Side-chain changes in a minibinder against a Capnocytophaga ABC transporter ATPase

The target is an ABC transporter ATPase from Capnocytophaga: MLIDFNTLPDTAKVWIYPANRLLNAEELSQITADLTAFLDSWVSHTQRVRCAFQIPYDRFIVIAADDNQHIGGCSLDELAHFIQELEKKHNLLLLDKMNVSFRHEGEICYIPLVDFKKLAQQKKVDNHTIVFNNLVTNLYEYQHDWEVPMQDSWHNRFLR

The starting minibinder is: GLKEQFRRFVEQHRDAVQELAPRRREDVERAMREIDVYLDLDPTDDNVEDAKLIFLLYLRQARQ

All structures and binding effects here are predicted by computer, not measured in a laboratory.

1. We begin with A21→H/L57→V, expected to be a weaker binder than the starting sequence. Originally, binder A21 grazes target D77, and binder L57 rests against target L135 and W154. The mutant cannot be placed reliably on the target, so contacts cannot explain the loss. The start remains our template, the best design so far.

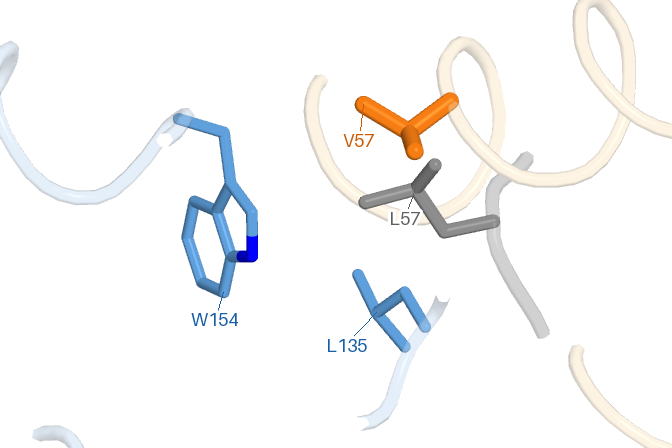
L57→V beside target L135 and W154, with the old side chain gray, the new one orange and target residues blue. Here and below, any dashes link polar atoms that lie close in one sampled model; the description keeps to bonds found in a majority of the models.

2. R23→N/A31→F is predicted to boost binding greatly. Asparagine keeps arginine's contact with target D77 and adds H81, while phenylalanine extends alanine's contact with target K97 to M98. The ring plausibly covers more nonpolar surface, though we cannot credit either mutation alone. Both enter the template.

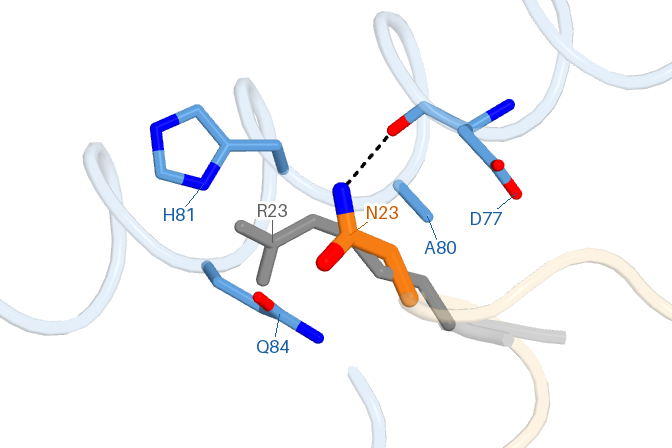
R23→N among target D77, A80, H81 and Q84.

3. With R24→A/E34→R, we expect a much weaker binder. Alanine gives up packing against target L76. Arginine at 34 replaces a like-charge encounter with target D96 by a salt bridge, but loses hydrogen bonds to the target backbone at K97 and M98. Those bonds may matter more than matching charges, although binder D27 and R30 also lose salt bridges.

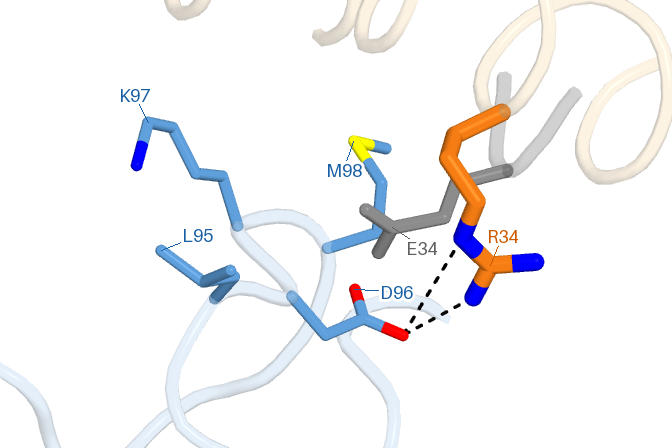
E34→R alongside target L95, D96, K97 and M98.

4. N23→K/Y58→Q is predicted to diminish binding. Lysine still meets target D77 and H81, and glutamine, like tyrosine, lies against target K97. Binder D27 switches from target K97 to Q84, but the contacts offer no clear explanation.

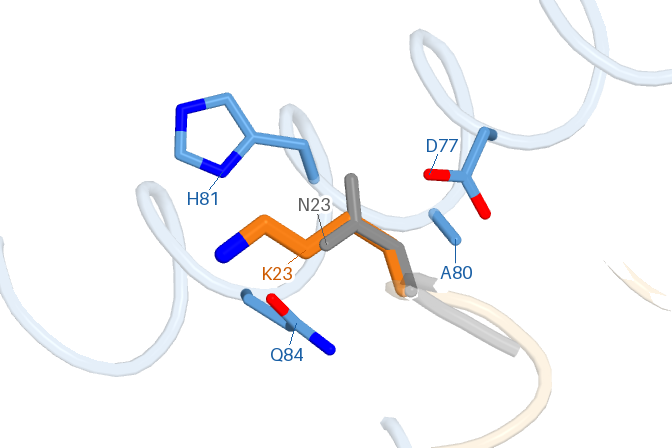
N23→K near target D77, A80, H81 and Q84.

5. R24→L/D27→Q leaves predicted binding about the same. Leucine keeps the contact with target L76 and adds A80, while position 27 trades its salt bridge with target K97 for a hydrogen bond to the A80 backbone and packing against Q84 and L95. Gains and losses may cancel, and the template stays.

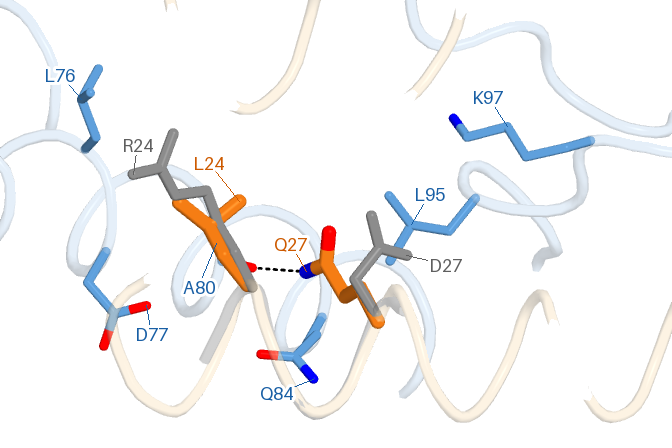
R24→L/D27→Q with target L76, D77, A80, Q84, L95 and K97.

6. A21→G is expected to be a stronger binder. This loop position now only brushes target D77, while binder R24 gains a salt bridge to that aspartate and binder R60 a hydrogen bond to the backbone of target L135. Binder D27 again exchanges target K97 for Q84. Glycine's small size and flexibility may let the adjoining helix settle better. It joins the template.

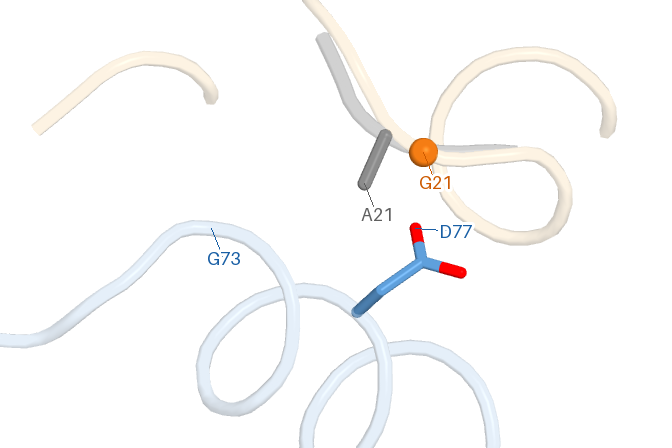
A21→G next to target G73 and D77.

7. D27→R is predicted to diminish binding sharply. Aspartate's hydrogen bond to target Q84 gives way to packing against L95. Binder N23 also loses its bond to Q84, and binder Q61 and Q64 lose contacts with target W15. A long, positive side chain near target K97 may unsettle the wider interface.

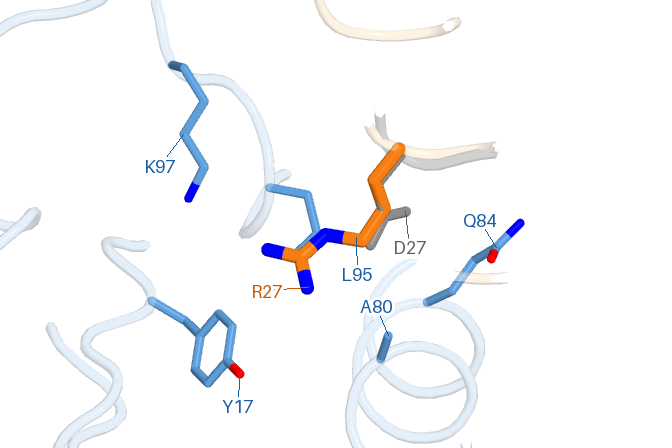
D27→R amid target A80, Q84, L95 and K97.

8. For N23→Q/E34→I, we expect a weaker binder. Glutamine retains the packing against target D77 and H81 but lacks asparagine's side-chain hydrogen bonds to D77. Isoleucine still touches target D96 and M98, yet its hydrocarbon side chain cannot bond to the K97 and M98 backbone. Either loss could contribute.

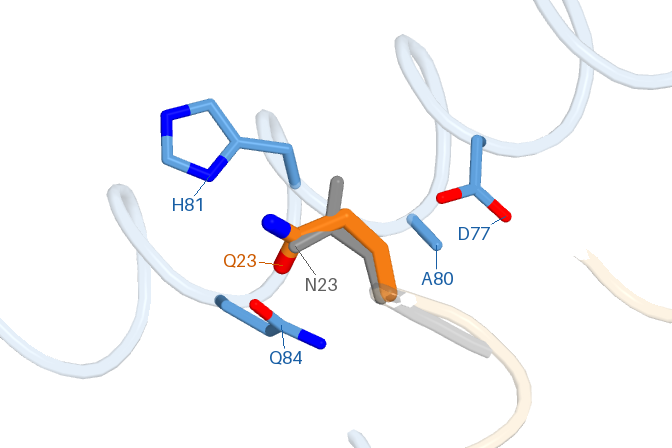
N23→Q facing target D77, A80, H81 and Q84.

9. G21→R is expected to be a far weaker binder. Where glycine hardly reaches the target, arginine lies against its G73 and D77. Meanwhile, binder N23 loses contacts with target H81 and Q84, and binder R24 its bond to target G73. Bulk here seems to displace the neighbors, consistent with glycine also outperforming alanine.

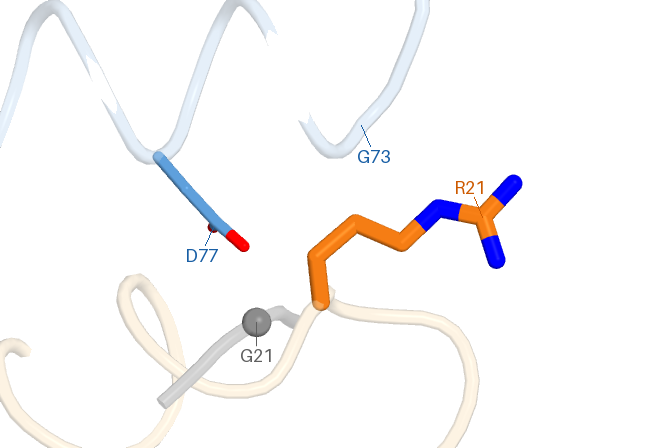
G21→R beside target G73 and D77.

10. Predicted binding diminishes with N47→Y/Y58→D. Tyrosine at 47 replaces a hydrogen bond to target K117 with packing against V114 and K117, and aspartate at 58 adds a salt bridge to target K97. Losses elsewhere may outweigh these gains: binder Y38 no longer bonds to target K117, and binder R60 leaves target T137 and E141.

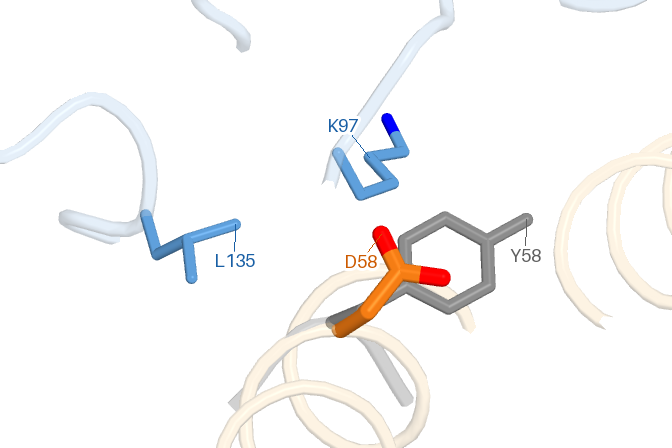
Y58→D near target K97 and L135.

11. R24→M/D50→A makes little difference to predicted binding. Methionine keeps the packing against target L76 without the salt bridge to D77. Alanine gives up bridges to target K117 and R157, but binder D42 and D46 take over those partners, which may compensate. We keep the template.

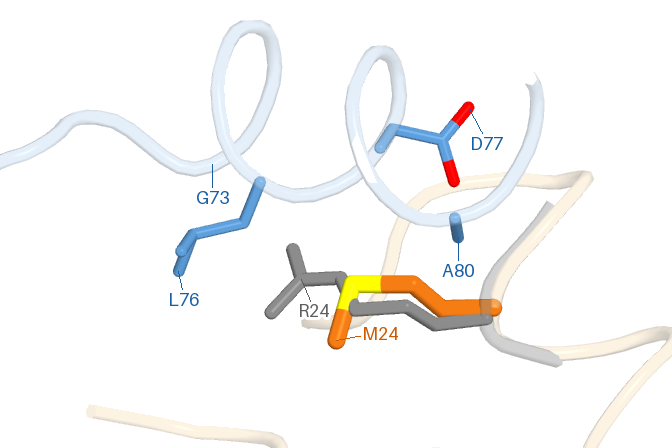
R24→M among target G73, L76, D77 and A80.

12. N23→T is expected to bind about as well as the template. Threonine loses some of asparagine's hydrogen bonds, but still bonds to target D77, touches H81 and adds A80. Another compact side chain apparently serves, though N23 stays.

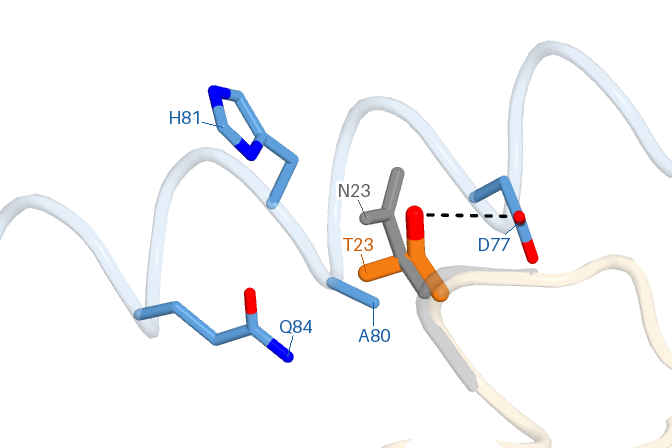
N23→T with target D77, A80, H81 and Q84.

13. I35→Q/R60→I is predicted to diminish binding severely. In the template, binder I35 touches target M98, while binder R60 engages target T137, E141 and the L135 backbone. No reliable bound structure emerges for the mutant, so we can only suspect the cost of making a nonpolar contact polar and removing a salt bridge.

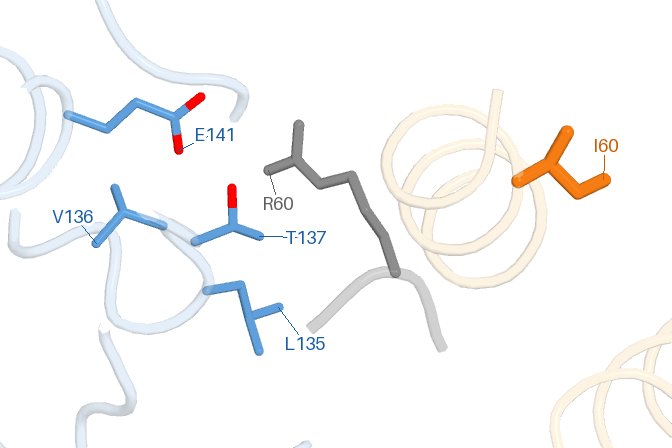
R60→I, overlaid on the template's pose, beside target L135, V136, T137 and E141.

14. With N23→I/R30→Y, predicted binding holds roughly steady. Isoleucine packs against target D77, A80 and H81, suggesting that asparagine's side-chain hydrogen bonds are replaceable. Tyrosine exchanges salt bridges to target E87 and D96 for a hydrogen bond and packing with D96. Neither mutation is carried forward.

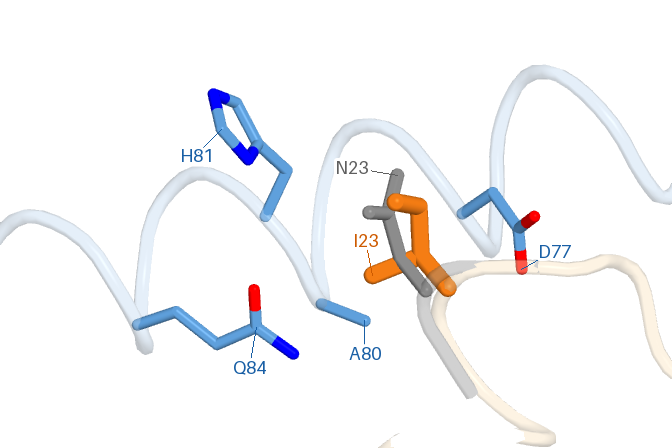
N23→I alongside target D77, A80, H81 and Q84.

15. N47→A/A62→L is predicted to boost binding. Alanine drops the hydrogen bond to target K117, which now pairs with binder D42. Binder L41 and Y58 gain contacts with target V114 and L135, respectively. Position 62 has no lasting target contact before or after. The benefit may be indirect, and we cannot separate the mutations. Both enter the template.

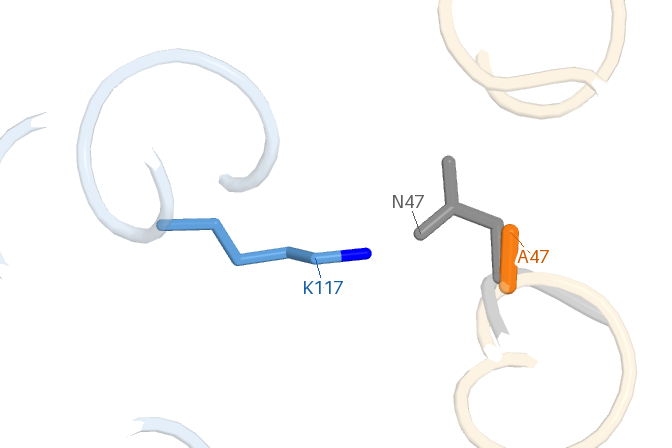
N47→A next to target K117.

16. Y38→F/L41→N is expected to be a comparable binder. Phenylalanine loses the hydrogen bond to target K117 but preserves packing against M98, L113 and V114, while asparagine largely gives up leucine's contact with target V114. Both the hydroxyl and that contact appear dispensable. The template stands.

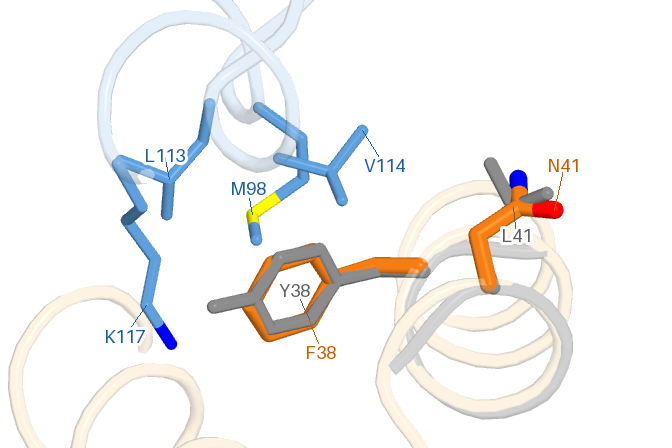
Y38→F/L41→N near target M98, L113, V114 and K117.

The best overall is design 15, which carries A21→G/R23→N/A31→F/N47→A/A62→L and is expected to be a much stronger binder than the start, with a confidently modelled interface: GLKEQFRRFVEQHRDAVQELGPNRREDVERFMREIDVYLDLDPTDDAVEDAKLIFLLYLRQLRQ

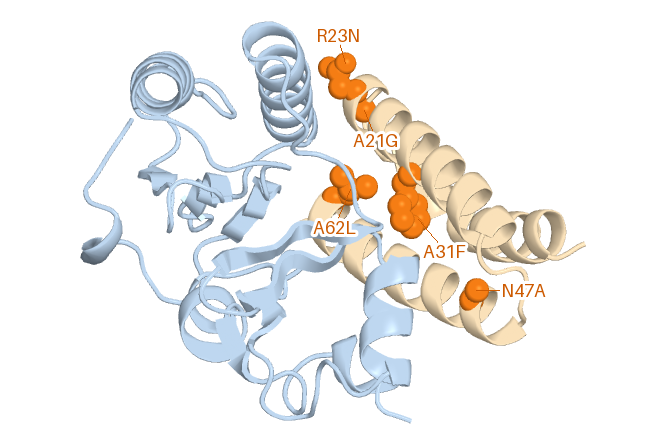
The final complex, with the target pale blue, the binder pale orange and side chains that differ from the start as orange spheres.

So what does this target want? The predictions favor a nonpolar center, with binder F31, I35, Y38 and I54 around target M98, and binder L53, I54, L57 and Y58 covering target W154 and L135. At 38, an aromatic ring appears sufficient. Around this center, the favored design makes hydrogen bonds to the target backbone through binder E34, R60, Q61 and Q64, and offers acidic side chains to target K117 and R157.

Near target D77, the predictions favor glycine at binder position 21 and a compact residue at 23: asparagine, threonine or isoleucine. Position 24 accepts arginine, leucine or methionine, all long enough to reach target L76, and 27 accepts aspartate or glutamine. Alanine at 47 is favored together with leucine at 62.

The clearest thing to avoid is arginine at 21 or 27. Replacing binder E34, I35, L57, Y58 or R60 also looks risky, though that evidence comes only from paired mutations. A new salt bridge does not ensure stronger predicted binding, so judge each mutation by what its neighbors gain or lose as well.